Designing a minibinder for sucrose-phosphate phosphatase

The target is sucrose-phosphate phosphatase from Nostocales: MKLLLVIELDNTLVGNNRAIAALNQRLEAIRNQIYLVYVTGRSYASSRRVIAQEQLLKPDYLIASVGTEIYQQGVLLEKDWANQISKDWDWDAVWTIASYFPALIPQPDSEQTPYKLSFWLDMDAPLEVIHDLQDLLTFTGLQSEVIFSNGRDVDIIPKNSNKGEAAAYLQELLQAQLDATVICGGSGNDISLFQQPSAGIIVGNAQTELLWWYYKTHYPWHFLAHYPGAAGILEGLIYFNILPFPNSWKAMGYAPP

The starting binder has 89 residues: SREEKREELLEGLEAADKSNIAVIDAIADVLSSLGRLPDSEKNDELMDQLIDYREKFTDAYADGDEEEIEKLKPEIKEVLQEAIDFIFA

Structure prediction before any mutation:
Amino acid sequence: MKLLLVIELDNTLVGNNRAIAALNQRLEAIRNQIYLVYVTGRSYASSRRVIAQEQLLKPDYLIASVGTEIYQQGVLLEKDWANQISKDWDWDAVWTIASYFPALIPQPDSEQTPYKLSFWLDMDAPLEVIHDLQDLLTFTGLQSEVIFSNGRDVDIIPKNSNKGEAAAYLQELLQAQLDATVICGGSGNDISLFQQPSAGIIVGNAQTELLWWYYKTHYPWHFLAHYPGAAGILEGLIYFNILPFPNSWKAMGYAPP
Amino acid sequence: SREEKREELLEGLEAADKSNIAVIDAIADVLSSLGRLPDSEKNDELMDQLIDYREKFTDAYADGDEEEIEKLKPEIKEVLQEAIDFIFA
């Protein structure tokens, strides 16, 4: 039975080459005992570039485009995931609704996919625009979720296709046990990952919104690292006794009852 | 018990003089206790202050900025003491 390890890229894994190299060395030593999954808001193409540029290990699976796409070793894996999230999804209708909001500036075509519409919120626009957009989508019966991140990025995706939902889908597909799964994140939009009933590592440079959530919920199966980035991931893996890897690892005592 | 928890937090505050990681641990322990309390304006203010100090301290520590670390420590300890007093008032 393999450990499922799900790691967010931006604000979590990337940013320090020495720390990444140290983490890589440790993960490579247990490579045959884990499923390595990256999860990200980045497109597939952008993810491939950052994996190469930051010299990250090649993952077994990549969850891209805010959860809407799942790849296995560079090949779009899951017709069933696409079929599941496309139910009641109407790209053209969502685009039409979004076009009523002049404050939403379309991102380049390379950021648009069959299951994701992406915009920038005009720097001068009030954040109320995001709420109005979600309300209008809901009022018209469109099954969608609006995700606002990085102070300007607006992504509209099918309902129930976010990062946490995609990770849960992979966990079920791989028949990974909840007590053999670890999630790593650092951004406020990673909360959906930590709402999964799995052990969690929050990197030491976690964003304020994630820290507020962590301290208000205080789940004993989450670990807040002292160190940022990849060093924090390594710290958390040692805390959970994953490194060095025992013959049989379970998150016993850290998993929800 | 409440008294055991108070002593634990005060021990953490005392240990904060001993290492930079002990400072981070002390902040985390007090934030965890604040997060379990009912919402209030004072609770939110203390949580905001401590989260801000945690960010500043971890940045200074990561940069090796010893001058900033030494400046921050007494400020952090003052807020930690205030928060402990609030938690157990």

The site consists of a target helix carrying Thr208, Leu211, Trp212, Tyr215 and Lys216, together with nearby loop and strand residues such as Gly204, His218, Leu224, His226 and Tyr227. Helix 2 of the starting binder lies against target Tyr215, His218 and His226, while helix 3 runs from Trp212 across to Tyr227. Throughout, residues numbered above 200 are the target's, and the rest are the binder's.

All structures and effects described here are computed, and none has been confirmed by experiment. Each variant is compared with the parent sequence, meaning the best design so far.

1. What does p.Arg54His + p.Tyr61Asn do in helix 3? Result: predicted affinity rises, and this variant becomes the parent sequence. Arg54 hydrogen bonds to the backbone of target Gly204 and Ala225 and rests on Leu224, whereas His54 only grazes Gly204, Leu211 and Leu224. Asn61 gives up most of the tyrosine's contact with Tyr227. In exchange, binder Thr58 meets Gly204 and Ala62 meets Pro228. Shorter side chains may let the helix settle closer, though neither mutation can be credited alone.

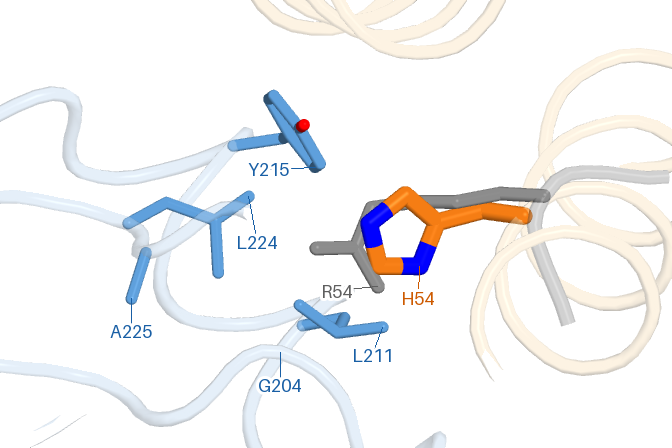
Binder p.Arg54His, with the old side chain in gray, the new one in orange, and target residues including Gly204, Leu211 and Leu224 in blue. These views use one predicted model apiece and draw its polar contacts as dashes; only those that persist from model to model count as bonds in the text.

2. How does p.Asn43Arg, early in helix 3, fare? Result: predicted affinity is about the same, and the parent sequence stays. Asn43 has no consistent contact with the target. Arg43 brings a positive charge near the likewise positive target Lys216, and binder Met47 loses its contact with that lysine. Neither change appears to cost much.

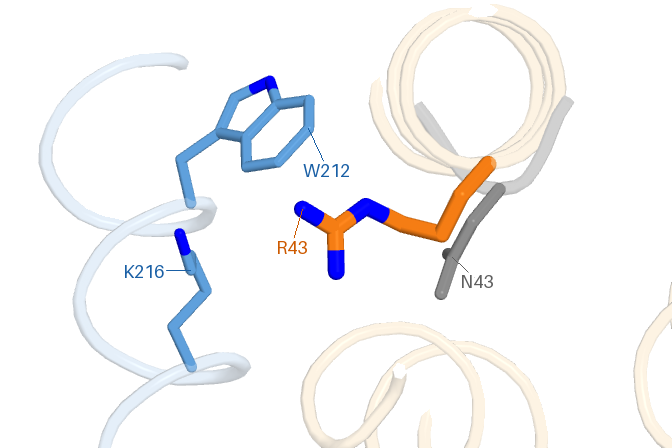
Binder p.Asn43Arg with target Trp212 and Lys216.

3. What follows from p.Met47Phe, a turn further along? Result: the mutation is predicted to impair binding severely and is dropped. Met47 lies against target Trp212 and Lys216. The variant cannot be placed reliably on the target, so its contacts are unknown. A rigid ring plausibly fails to fit where flexible methionine can bend into place.

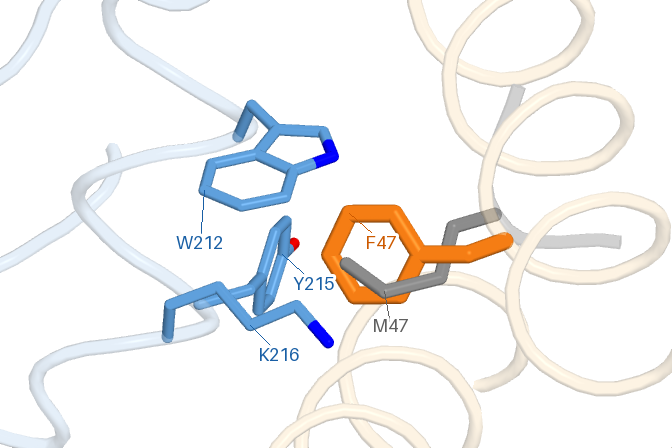
Binder p.Met47Phe with target Trp212, Tyr215 and Lys216.

4. What happens when p.Asp48Asn removes a charge from helix 3? Result: predicted affinity is essentially unchanged, so Asp48 stays. The aspartate both touches target Trp212 and hydrogen bonds to it. Asn48 keeps the touch without the bond, while binder Glu55 gains a hydrogen bond to Thr208. The two changes may offset each other, or the original bond may contribute little.

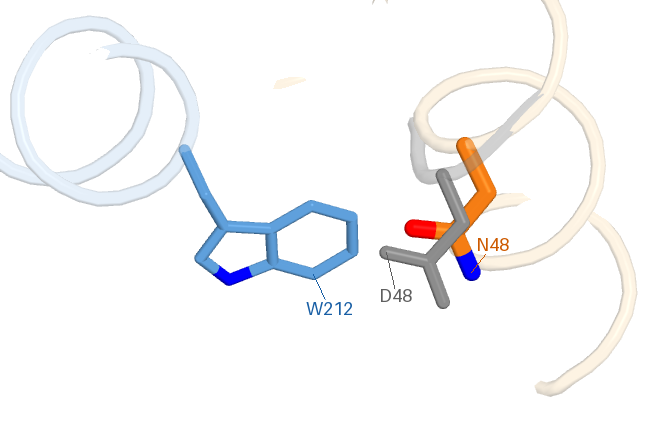
Binder p.Asp48Asn with target Trp212.

5. What about p.Leu31Met + p.Ile51Thr, in helices 2 and 3? Result: predicted affinity falls sharply, and neither mutation is kept. In the parent sequence, Leu31 sits against target Tyr215, and Ile51 nestles among Thr208, Leu211 and Trp212. No dependable bound structure emerges for the variant. Putting a smaller, polar threonine on this largely hydrophobic patch is a likely cost, but its effect cannot be separated from the methionine's.

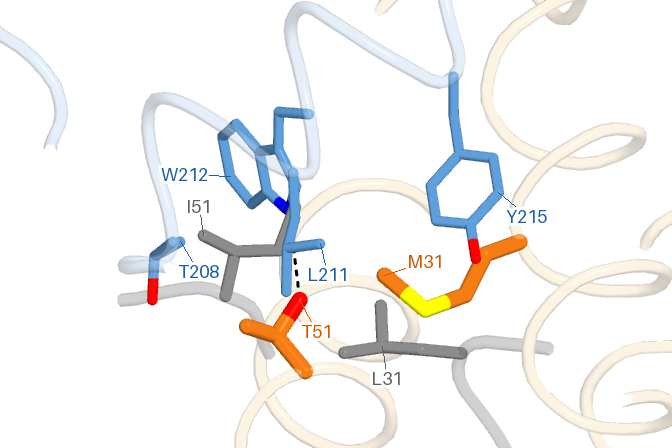
Binder p.Leu31Met + p.Ile51Thr with target Thr208, Leu211, Trp212 and Tyr215.

6. How does the interface respond to p.Gly35Phe in helix 2? Result: there is a large fall in predicted affinity, and the parent sequence stands. Gly35 just brushes target Tyr215 and Lys216. With phenylalanine, the modelled complex is too uncertain to read contacts from. The helix probably passes too close to the target here to leave room for a ring.

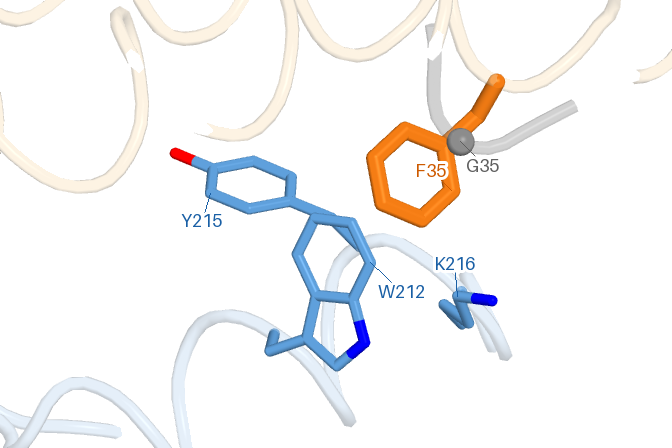
Binder p.Gly35Phe with target Trp212, Tyr215 and Lys216.

7. What comes of p.Thr58Val, which swaps a hydroxyl for a methyl group in helix 3? Result: predicted affinity rises sharply, and Val58 joins the parent sequence. Thr58 rests on target Gly204, and valine keeps that contact while adding Pro228. Elsewhere, binder Ile21 reaches Tyr227, and His54 and Glu55 hydrogen bond to the backbone of Gly204 and Thr208, respectively. A nonpolar side chain of nearly the same shape seems to suit the proline ring and help seat both helices.

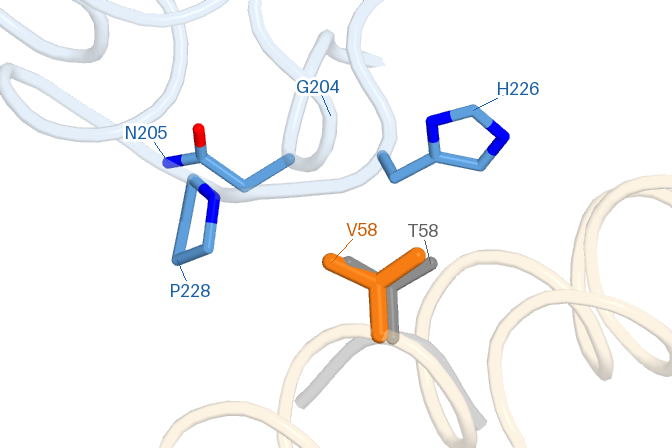
Binder p.Thr58Val with target Gly204, Asn205, His226 and Pro228.

8. What is the effect of p.Ile21Tyr in helix 2? Result: it is predicted to impair binding greatly, so Ile21 remains. Isoleucine contacts both target His226 and Tyr227, but tyrosine retains only His226. The long aromatic side chain apparently fits this loop less well than a compact, branched one.

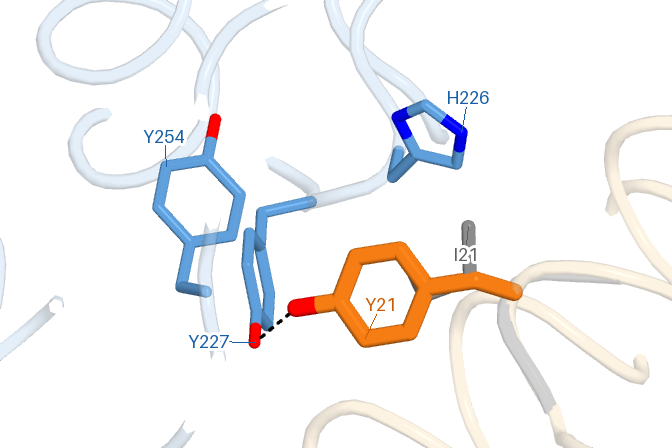
Binder p.Ile21Tyr with target His226, Tyr227 and Tyr254, the parent binder superimposed on the variant's pose.

9. Does p.Asn61His, late in helix 3, make a difference? Result: predicted affinity falls, and Asn61 is retained. Both side chains make only glancing contact with target Tyr227, so the contacts do not explain the loss.

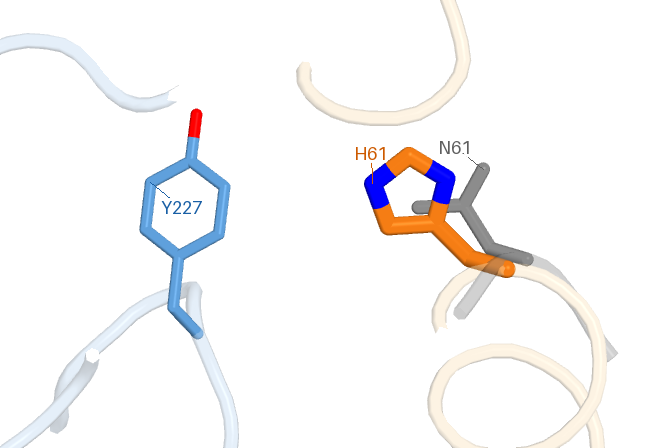
Binder p.Asn61His with target Tyr227.

10. Where does p.Leu34Gly in helix 2 leave the design? Result: predicted affinity falls steeply, and the mutation is discarded. Neither residue has a lasting contact with the target. Even so, binder Asp44 and Asp48 stop packing against Trp212 and Met47 leaves Lys216, while His54 gains contact with Leu211. Leucine may brace the binder's own fold, and glycine, which removes that bulk and tends to destabilize helices, could let the binding face shift.

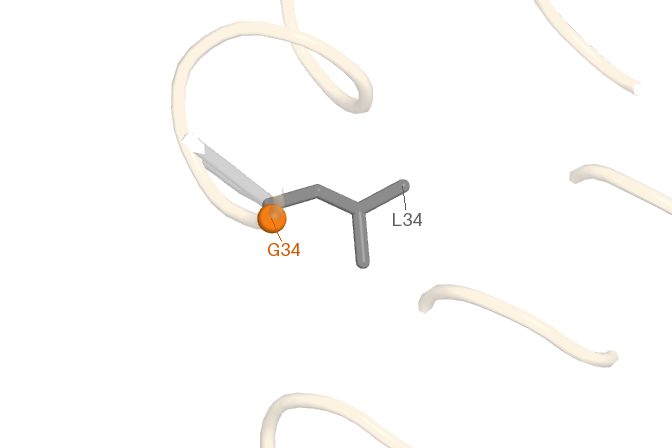
Binder p.Leu34Gly, with no target residue near enough to show.

11. What does p.Leu37Val do in the loop between helices 2 and 3? Result: the change is predicted to impair binding and is not carried forward. Leucine and valine alike only skim target Lys216. An effect on the loop's shape is possible, but the contacts offer no explanation.

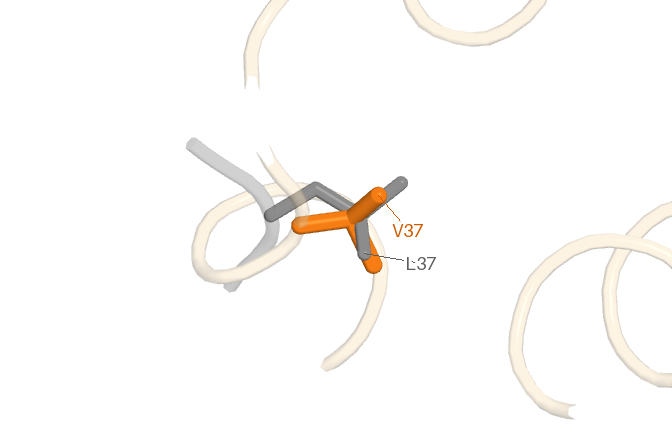
Binder p.Leu37Val, with no target residue within drawing range.

12. How does p.Ala62Gly in helix 3 compare? Result: predicted affinity falls, so the parent sequence keeps alanine. Its methyl group rests on target Pro228, which glycine hardly reaches. Losing this small hydrophobic contact probably matters, and glycine may also loosen the helix.

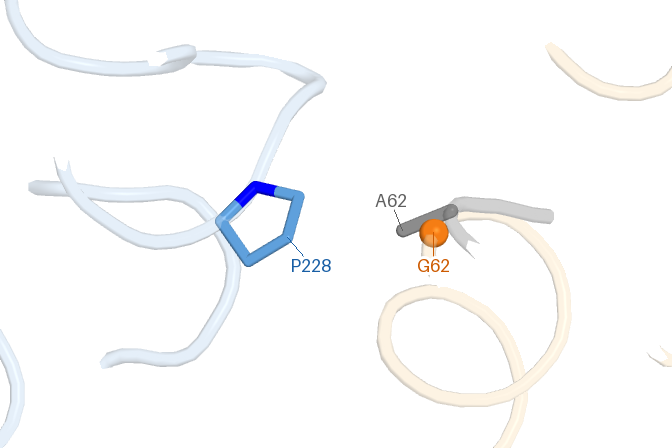
Binder p.Ala62Gly with target Pro228.

13. What happens with p.Ile21Ser + p.Ala28Lys, both in helix 2? Result: the pair is predicted to impair binding and is set aside. Ile21 lies against target His226 and Tyr227, whereas Ser21 merely grazes His226. Ala28 only brushes Tyr215, while Lys28 lies along Leu224 and hydrogen bonds to its backbone. Binder Asp25 also gains packing against His226, but His54 loses its bond to Gly204. Losing the isoleucine may outweigh the new contacts, although this variant does not separate the two mutations.

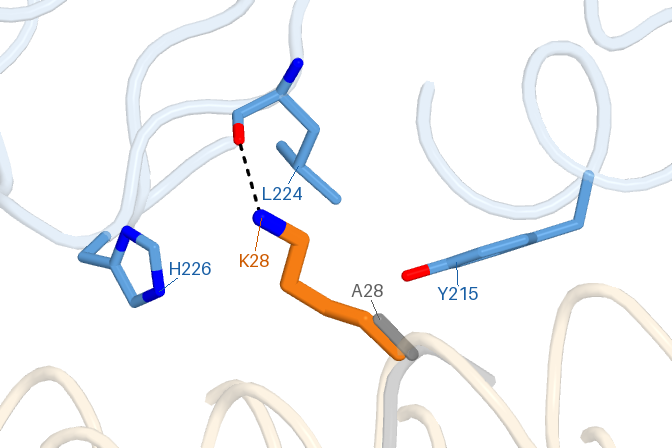
Binder p.Ala28Lys with target Tyr215, Leu224 and His226.

14. What is the outcome of p.Glu55Leu in helix 3? Result: it is predicted to improve binding, and Leu55 enters the parent sequence. Glu55 hydrogen bonds to both the side chain and backbone of target Thr208 and touches Leu211. Leucine gives up those bonds and fits against Asn205 and Leu211, while binder Ser32 gains contact with Tyr215. Partly burying a charge means stripping away its water, so a nonpolar side chain may be the better bargain here.

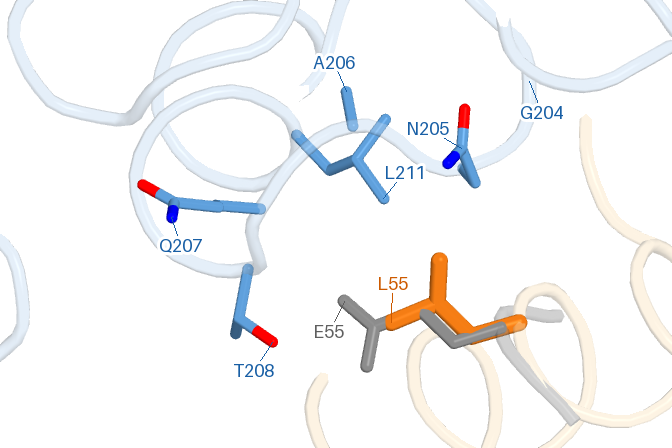
Binder p.Glu55Leu with target residues including Asn205, Thr208 and Leu211.

15. How does p.Ile51Tyr, in the middle of helix 3, play out? Result: predicted affinity falls a long way, and Ile51 stays. Tyrosine keeps contact with target Leu211 and Trp212 but trades Thr208 for Tyr215. Binder Asp44 loses its contact with Trp212, Asp48 loses its hydrogen bond to that ring, and Ser32 leaves Tyr215 to bond with His218. The larger side chain seems to disturb a close fit around the isoleucine.

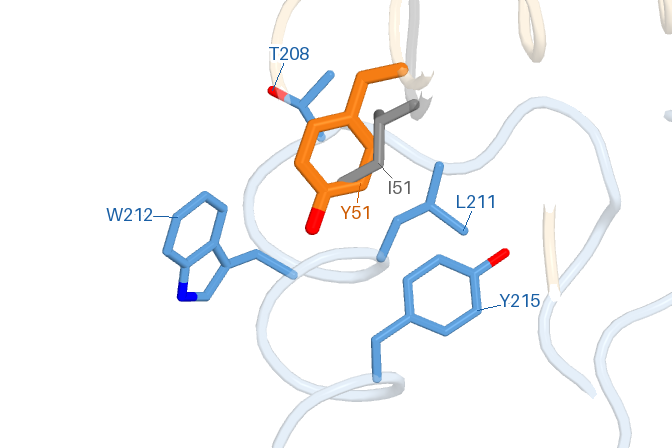
Binder p.Ile51Tyr with target Thr208, Leu211, Trp212 and Tyr215.

16. What does p.Leu31Phe do in helix 2? Result: it is predicted to impair binding severely, leaving the parent sequence in place. Like leucine, phenylalanine contacts target Tyr215. However, packing is lost between binder Ser32 and Tyr215, Asp48 and Trp212, and Val58 and Pro228. Such widespread losses suggest that the ring props the binder away from the surface.

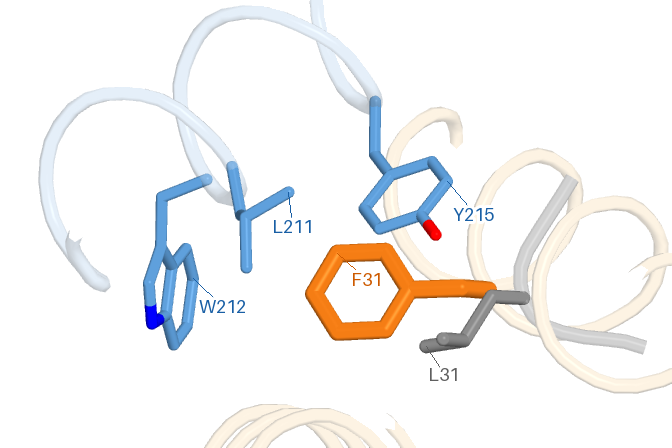
Binder p.Leu31Phe with target Leu211, Trp212 and Tyr215.

The best design overall carries p.Arg54His + p.Glu55Leu + p.Thr58Val + p.Tyr61Asn. Its predicted affinity is far above that of the starting binder, and its interface is modelled with confidence.

Its sequence is: SREEKREELLEGLEAADKSNIAVIDAIADVLSSLGRLPDSEKNDELMDQLIDYHLKFVDANADGDEEEIEKLKPEIKEVLQEAIDFIFA

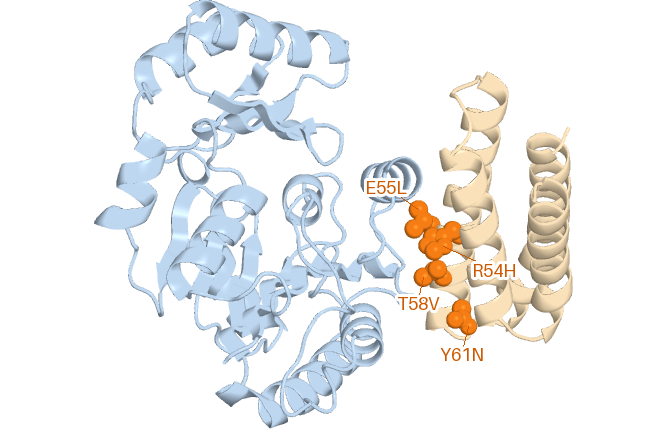
The whole final complex, with the target in pale blue, the binder in pale orange, and side chains that differ from the start as orange spheres.

So what does this target want from a binder? The predictions favor closely fitted aliphatic side chains along two helices. Against the target helix, these are binder Ile51 on Thr208, Leu211 and Trp212, flexible Met47 on Trp212 and Lys216, and Leu31 on Tyr215. Against the target loops, they are Ile21 on His226 and Tyr227, Val58 on Gly204 and Pro228, and Ala62 on Pro228. Valine is strongly preferred to threonine at binder position 58, and leucine is preferred to glutamate at 55, even at the price of hydrogen bonds.

Polar contacts surround this core in the model. Binder Asp25 hydrogen bonds to His226, Asp48 to Trp212 and His54 to the Gly204 backbone, while Asp39 forms a salt bridge with Lys216. Their individual worth is less clear: asparagine does about as well at binder position 48, and His54 is favored as part of a pair with Asn61.

The predictions argue against large aromatic side chains at binder positions 21, 31, 35, 47 and 51, despite the target's own aromatic surface, and against histidine at 61. They also favor keeping Leu34 and Leu37, which scarcely meet the target, and avoiding glycine at 34 and 62 while preserving it at 35.